Q: The target is a bacterial thioesterase, or possibly one domain of it. Its sequence is: MEVRDHELDRFGVVNNAVYQNYLEHARHAFLAYREISLSKLLEGNYRPVVTRTELDYVLPLQSGDLFSVQVWLCRITRIKFHFFQQIQKVPLMQTTTRAQVIGTFLGPNNRPVIPDGMKSLLTLENSENA

The starting design is an 82-residue minibinder: SPPLELPDDAVGYIDQDPAGTRYRLRIIAQPEDPNQPTLIYMAQIRSVDEALAIARRFFPHYDFEARRLSPGRYEVRIRRKQ

In silico complex, binder last:
């Protein structure tokens, strides 16, 4: 296993781990705004698990850039959530990164489940627009 | 391109990293149109003043003020000018 490079800021290029942090922070903000508290889910022994992340790097992000992270909850099946995300440089909205993120929650019995509060977020219109 | 607009319920935060050398600005904007994505504007910067300067630069129709919540954590209050 290779240790990720700690030289990101010296070269001015954002490494892969940092991109995933931006994407994760944005998903957490999305859920919190819709009144889904990850802290309360953890207290109930629901733990989020990402099972697949697909990232396309189109343009680099540099230290000091202002960028937007967009979040769509595209689809919920019986046991999976599907997010689509984009990162765009501001102000010209140049896409730097596209992501698809698939996961589940492990419930109190350690089995995959989607919390009921999360199921109610998605409508057919939102899932088809993704 | 036209200046960026923020919804009335937009909220901002500035957090200092654990090393105390960097700050992260976040402005969370949820469009009223449910078909539009949730937007989180971010920047990595070296000070609270730099974060506010970036916010004012990219959102020129708004005023920004930081209020400290705890060591290394700030709420950014956002108000439309005039």
């Amino acid at each position: 296993m290779e240790v990720r490079d700690h030289e990101l800021d010296r070269f001015g290029v954002v490494n892969n781990a940092v991109y995933q942090n931006y994407l994760e922070h944005a998903r957490h903000a999305f859920l919190a705004y819709r009144e889904i508290s990850l802290s309360k889910l953890l207290e109930g022994n629901y733990r989020p698990v990402v099972t697949r992340t697909e990232l396309d790097y189109v343009l680099p992000l540099q230290s000091g850039d202002l960028f937007s992270v967009q979040v769509w909850l595209c689809r919920i099946t019986r046991i999976k959530f599907h997010f689509f995300q984009q990162i765009q440089k501001v102000p010209l909205m140049q896409t730097t990164t596209r992501a698809q993120v698939i996961g589940t929650f492990l419930g109190p019995n350690n089995r995959p489940v989607i919390p009921d509060g999360m199921k109610s977020l998605l409508t057919l219109e939102n899932s088809e627009n993704a | 391109s036209p200046p960026l607009e923020l919804p009335d319920d937009a909220v901002g935060y500035i957090d200092q990293d654990p090393a105390g050398t960097r700050y992260r600005l976040r402005i969370i904007a949820q469009p009223e149109d449910p078909n539009q994505p949730t937007l989180i504007y971010m920047a990595q910067i070296r000070s609270v003043d730099e974060a506010l300067a970036i916010a004012r630069r990219f959102f020129p129709h708004y005023d920004f003020e930081a209020r400290r919540l705890s060591p290394g954590r700030y709420e950014v209050r956002i108000r439309r000018k005039q």

Where do they meet?

A: Every structure and binding outcome here comes from computation, not from measurement. The site includes a target strand running from Leu66 to Trp72, a neighbouring helical face carrying Tyr22, His25, Ala26, Ala29, Phe30, Tyr33 and Arg34, and a loop around Val90. The binder's third strand pairs with the target strand through backbone hydrogen bonds. Each variant is compared with its parent, the best design so far.

Q: Take T38F. Binder Thr38, just before the third strand, hydrogen-bonds to target Arg34 and pairs with the backbone of Val71. Suppose I claim this variant binds better than the parent. Agree or disagree?

A: Agree, it is predicted to bind far better, and it becomes the parent. Phe38 keeps the backbone bond and nestles among target Ala29, Phe30, Tyr33 and Val71, while binder Arg22 gains a hydrogen bond to target Ser63. The nonpolar patch probably suits an aromatic ring better than a small polar group.

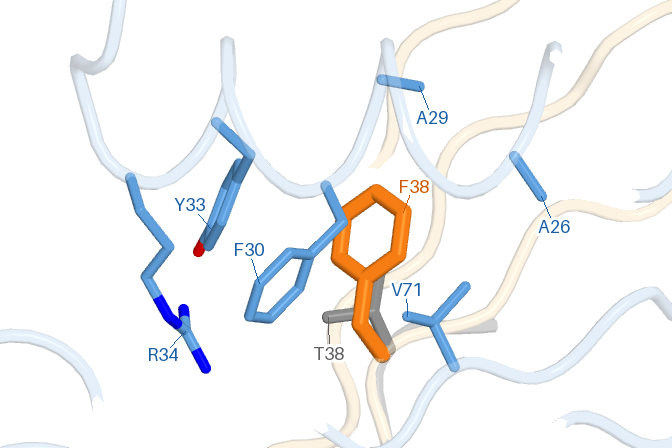
T38F is shown with the old side chain in gray, the new one in orange, and target residues including Ala29, Phe30, Tyr33 and Val71 in blue. These views use one predicted model apiece and draw its polar contacts as dashes; the text follows the consensus of the predictions, so the two can differ.

Q: A43I enlarges a third-strand residue resting against target Leu66. Does it impair binding?

A: Yes, predicted binding is impaired, so Ala43 stays. Ile43 touches target Gly64 and Leu66, but binder Ile54 loses target Leu66 and binder Leu4 loses target Met93. The extra bulk may push neighbouring contacts apart.

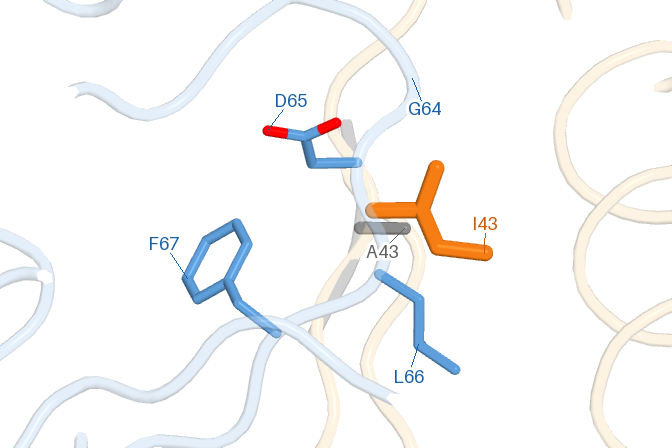
A43I is shown beside target Gly64, Asp65, Leu66 and Phe67.

Q: I40V trims a third-strand residue that touches target Ala26 and pairs with the backbone of Val69. Where does it land relative to the parent?

A: Far below it in the predictions, and the parent stands. The variant cannot be placed reliably on the target, so there are no contacts to explain the drop.

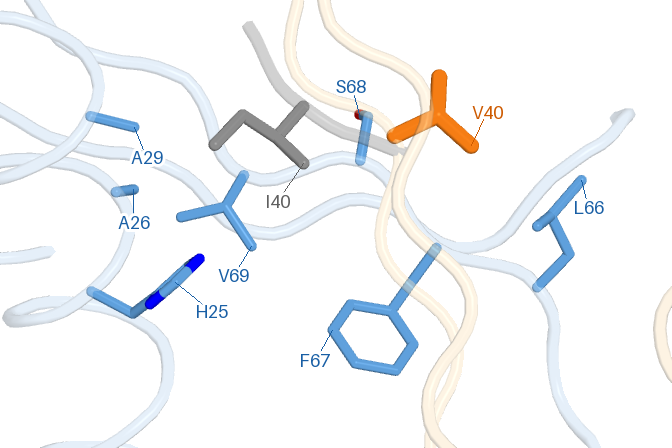
I40V is overlaid on the parent's pose near target Ala26 and Val69.

Q: F38L+I40V combines that trim beside target Ala26 with replacing the ring that meets target Ala29, Phe30, Tyr33 and Val71. What's it likely to do to binding?

A: Likely diminish it greatly, as modelled, so neither is kept. Val40 retains isoleucine's contacts, but Leu38 packs against only target Phe30 and Tyr33. Binder Leu4 loses target Met93, and binder Arg26 its hydrogen bond to target His25. Thinner packing may contribute, though I40V alone already fares badly.

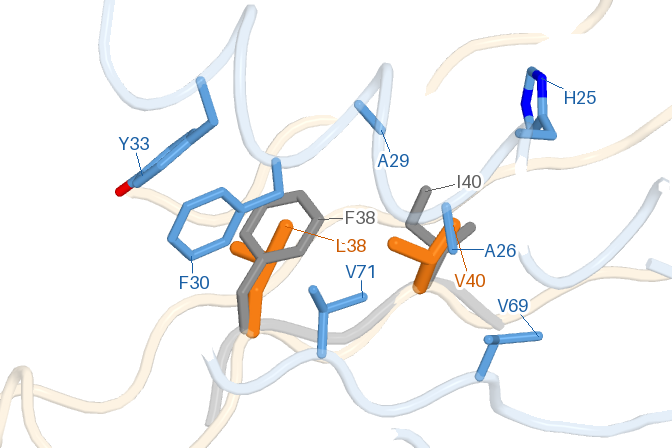
F38L+I40V is shown with target Ala26, Phe30, Tyr33 and Val69.

Q: Q44V changes a third-strand glutamine that lies against target Tyr22 and pairs with the backbone of Gly64. Does it cost us anything?

A: No cost; predicted binding holds about level, and the parent is retained. Val44 keeps both contacts and adds a backbone hydrogen bond to target Ser63. Those contacts apparently don't require glutamine.

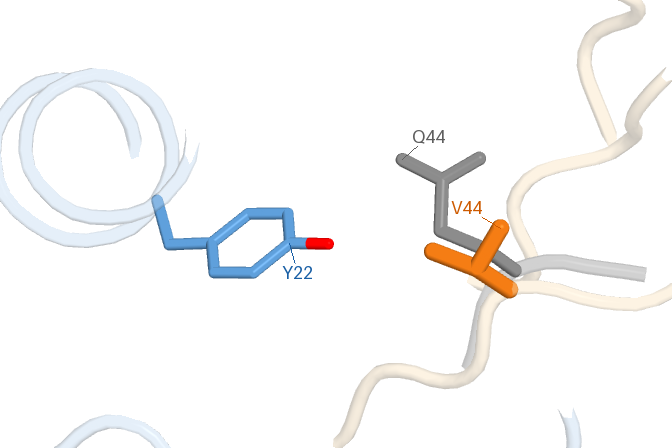
Q44V is shown next to target Tyr22.

Q: F38T+Q44M replaces the ring against the target helix and the glutamine against target Tyr22 and Gly64. The claim is that it beats the parent. Agree or disagree?

A: Disagree; it is predicted to bind far worse and is dropped. Thr38 regains its bond to target Arg34 but packs only against Phe30. Met44 keeps target Tyr22 and loses the Gly64 backbone bond. Losing the ring is a plausible cause, given T38F, but methionine's share is unresolved.

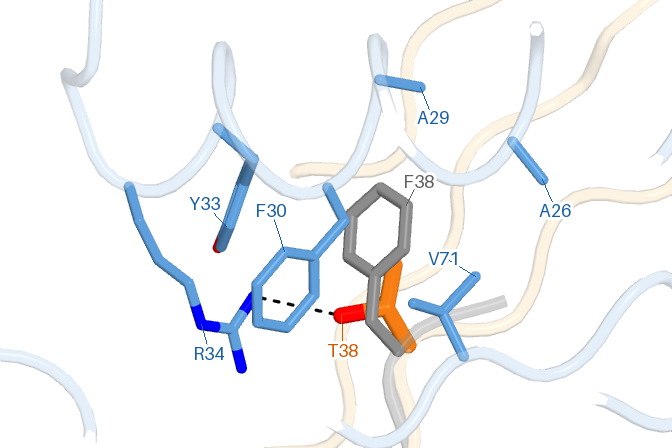
F38T is shown with target Phe30, Tyr33, Arg34 and Val71.

Q: Y41S removes a third-strand ring lying across target Ser68 and Val90. Does that impair binding?

A: Yes, computed binding is severely impaired, and Tyr41 stays. No dependable bound arrangement emerges. Serine is presumably too small to cover the surface between the target's strand and loop.

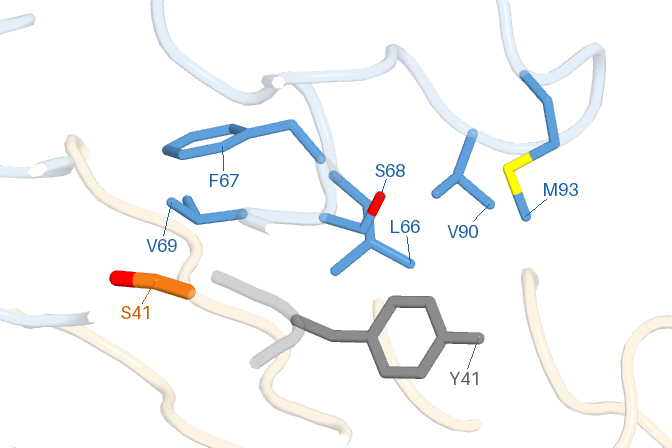
Y41S is overlaid on the parent's pose near target Ser68, Val90 and Met93.

Q: In R22E+F58E, binder loop residue Arg22 starts out hydrogen-bonded to target Ser63, and binder helix residue Phe58 touches target Leu66, Val90 and Pro91. Where does this variant land relative to the parent?

A: Above it in predicted binding, so both replacements carry forward. Glu22 touches target Leu8 and bonds to its backbone, despite the like charge of target Glu7 nearby. Glu58 keeps target Leu66 and Val90. Binder Gln44 now touches target Leu8 and trades packing for a hydrogen bond at Tyr22. The contacts around Leu8 may explain the gain, but neither replacement can be credited alone.

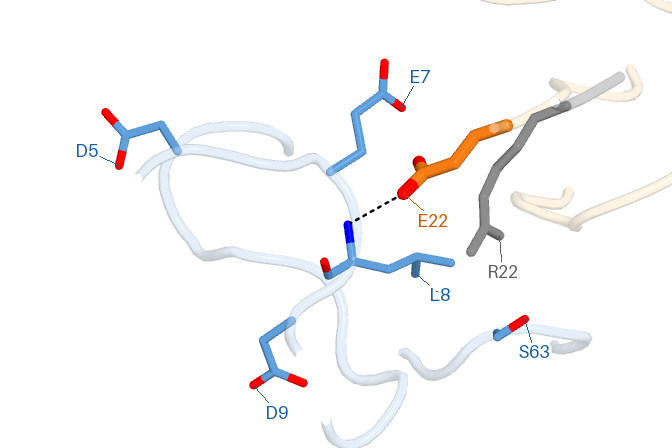
R22E is shown with target Glu7, Leu8, Asp9 and Ser63.

Q: Q30P+F38L alters a binder loop glutamine touching target Tyr33, along with the ring that shares that tyrosine. Does it cost us anything?

A: Yes, much of the predicted binding is lost, and the parent stands. Pro30 still touches target Tyr33, and Leu38 reaches Ala29, Phe30 and Tyr33 but no longer packs against Val71. Hydrogen bonds to target His25 and Tyr22 also disappear. Either replacement could be responsible.

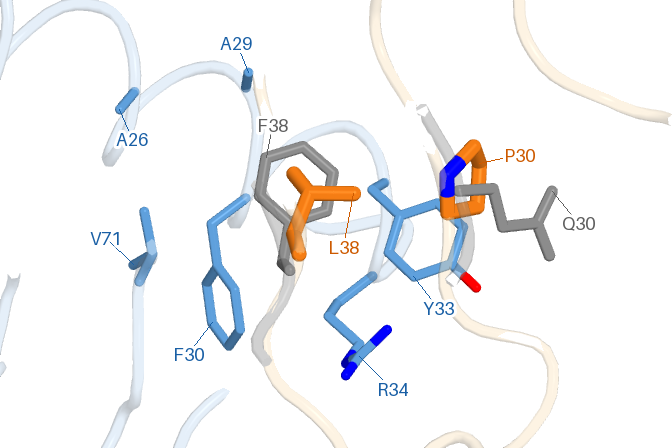
Q30P+F38L is shown with target Ala29, Phe30, Tyr33 and Val71.

Q: R24V+F38S replaces the same ring and binder Arg24, a second-strand residue that forms a salt bridge with target Glu7, bonds to Asn21 and touches Tyr22. What's the likely effect?

A: Binding is expected to fall sharply, so neither is kept. Val24 has no stable target contact, Ser38 only grazes target Val69 and Gln70, and the binder shifts position. Removing polar and nonpolar anchors together probably leaves too little to hold it in place.

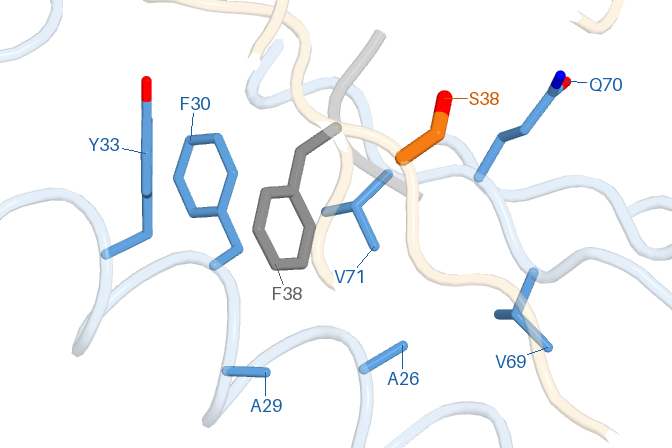
F38S is shown with target Phe30, Tyr33, Val69 and Gln70.

Q: P37F+F38P swaps two binder neighbours, the proline against target Gln70 and Trp72 and the phenylalanine against the helix and Val71. Does it impair binding?

A: Yes, heavily in the predictions, and the parent stays. The modelled placement is too uncertain to read contacts from. Proline lacks a backbone amide hydrogen, so at position 38 it may disrupt pairing with target Val71 as well as removing the aromatic ring.

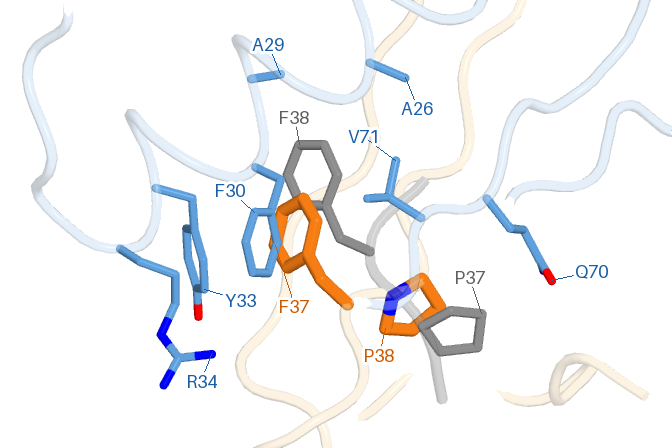
P37F+F38P is shown with target Phe30, Tyr33, Gln70 and Val71.

Q: Consider F38L alone, replacing the ring among target Ala29, Phe30, Tyr33 and Val71. Where does it land?

A: Far below the parent in computed binding, so Phe38 stays. Leu38 keeps the helix contacts and backbone bond but loses packing against target Val71, and binder Leu4 loses target Met93. Leucine seems unable to span helix and strand as the ring does. This replacement could by itself account for the drop with Q30P+F38L.

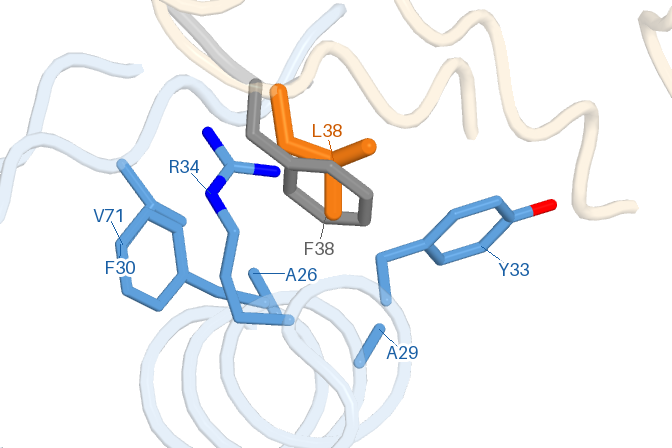
F38L is shown with target Ala29, Phe30, Tyr33 and Val71.

Q: In Q44F+R46D, both original binder residues touch target Leu8, and Gln44 also hydrogen-bonds to target Glu7, Tyr22 and the Gly64 backbone. What's this likely to do?

A: Likely weaken binding a great deal, by the predictions, so it is set aside. Phe44 keeps the backbone bond and meets target Tyr22 and Phe67, while Asp46 makes no lasting contact. Lost side-chain hydrogen bonds, or added negative charge near an acidic stretch of the target, could each contribute.

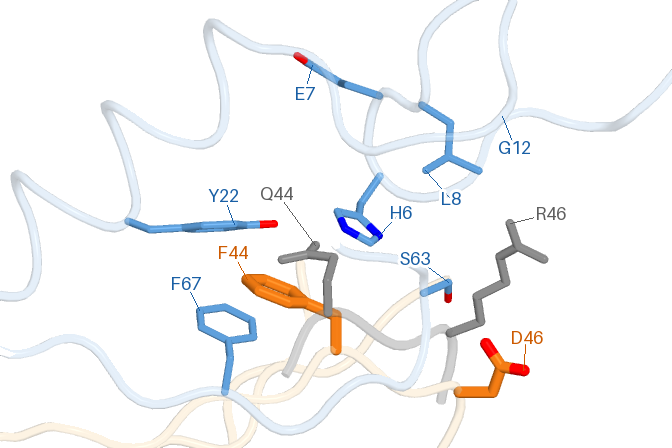
Q44F+R46D is shown with target Glu7, Leu8, Tyr22 and Phe67.

Q: Take I40V on the present parent, where Ile40 still touches target Ala26 and pairs with Val69. Does it cost us anything?

A: No, it gains predicted binding and becomes the parent. Val40 keeps both contacts. Binder Asp9 gains a hydrogen bond to target Tyr33, binder Gln30 gains one to target Arg34, and binder Ile28 meets target Ala29, while some contacts with target Glu7, Leu8 and His25 go. The smaller side chain may let the binder settle differently against the helix. Since the same replacement fares far worse without R22E+F58E, its effect appears to depend on that background, for reasons the contacts don't reveal.

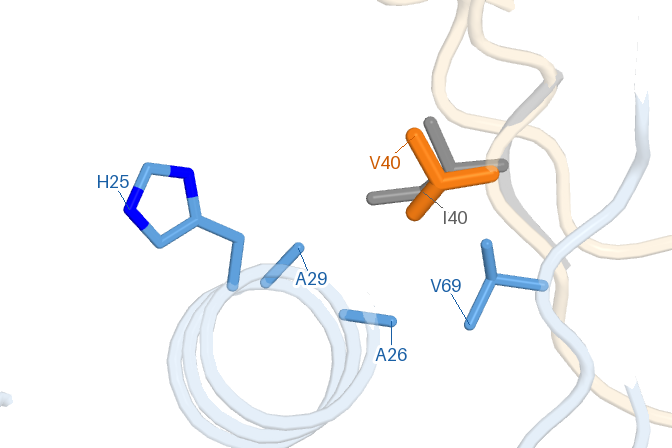
I40V is shown with target His25, Ala26, Ala29 and Val69.

Q: F38N+V40I changes the binder residues that pair with target Val71 and Val69 and face the helix. I claim it improves on the parent. Agree or disagree?

A: Disagree; modelled binding is far worse, and the parent stands. No trustworthy placement is found. Polar asparagine probably suits the nonpolar patch poorly, though the variant also undoes the favorable valine.

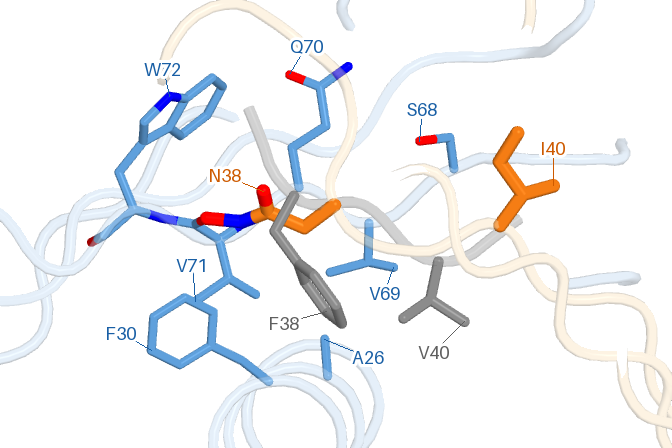
F38N+V40I is shown with target Ala26, Phe30, Val69 and Val71.

Q: F38W enlarges the ring that sits among target Ala29, Phe30, Tyr33 and Val71. Does it impair binding?

A: Yes, the predicted loss is large, so Phe38 remains. Trp38 keeps all of those but Ala29, and the contacts gained by binder Asp9, Ile28 and Gln30 vanish. The bigger ring may prop the binder away from the helix.

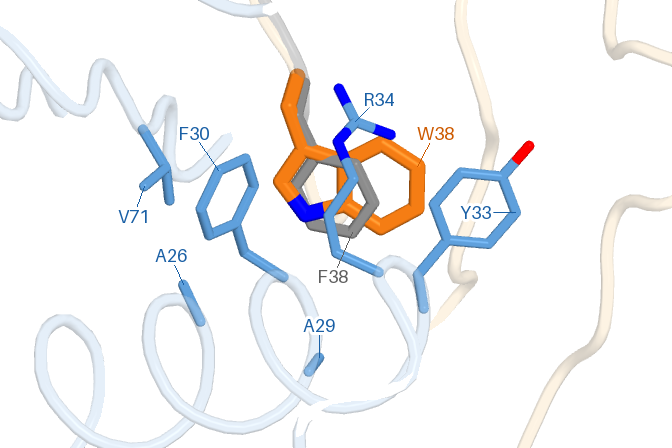
F38W is shown with target Ala29, Phe30, Tyr33 and Val71.

Q: E22F replaces a binder glutamate that now only brushes target His6. Where does it land relative to the parent?

A: On par in the predictions, and Glu22 is retained. Phe22 merely skims target Ser63, while binder Gln44 gains a backbone bond to Ser63 and loses its packing against target Tyr22. In this parent, binder position 22 seems too peripheral to matter much.

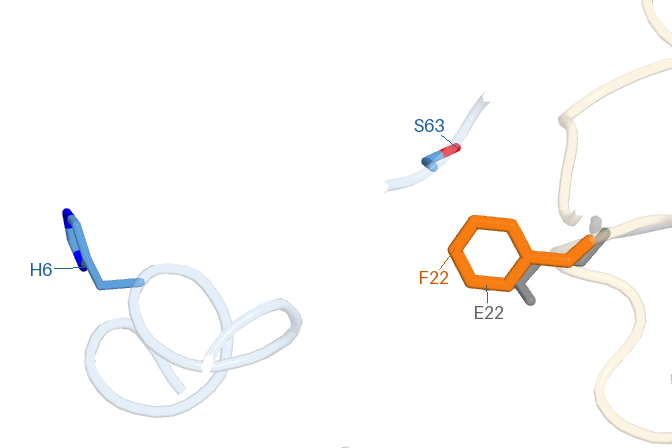
E22F is shown with target His6 and Ser63.

Q: Which design is best overall?

A: The one carrying R22E+T38F+I40V+F58E, which has a confidently modelled interface and is predicted to bind far better than the start. Its sequence is: SPPLELPDDAVGYIDQDPAGTEYRLRIIAQPEDPNQPFLVYMAQIRSVDEALAIARREFPHYDFEARRLSPGRYEVRIRRKQ

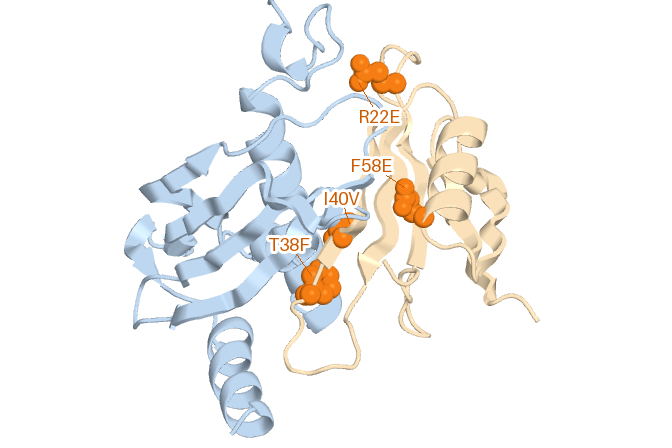
The whole final complex shows the target in pale blue and the binder in pale orange, with side chains that differ from the start as orange spheres.

Q: What does this target want from a binder?

A: The predictions favor backbone pairing from binder positions 38, 40, 42 and 44 to target Val71, Val69, Phe67 and Gly64, with closely fitted side chains on both faces. Toward the target helix, they favor phenylalanine at 38 over the smaller, larger and polar alternatives tried. Position 40 takes a branched nonpolar residue against target Ala26, with valine preferred only once R22E+F58E is present. Binder Met42 covers target Tyr22, Phe67 and Val69, though no variant tests it.

On the other face, they favor binder Tyr41 across target Ser68 and Val90, and a small Ala43 against target Leu66. Binder position 22 tolerates glutamate or phenylalanine, and 44 accepts valine in an earlier parent. The predictions argue against replacing Phe38, cutting Tyr41 down to serine, crowding position 43, or assuming that a replacement behaves alike in every parent.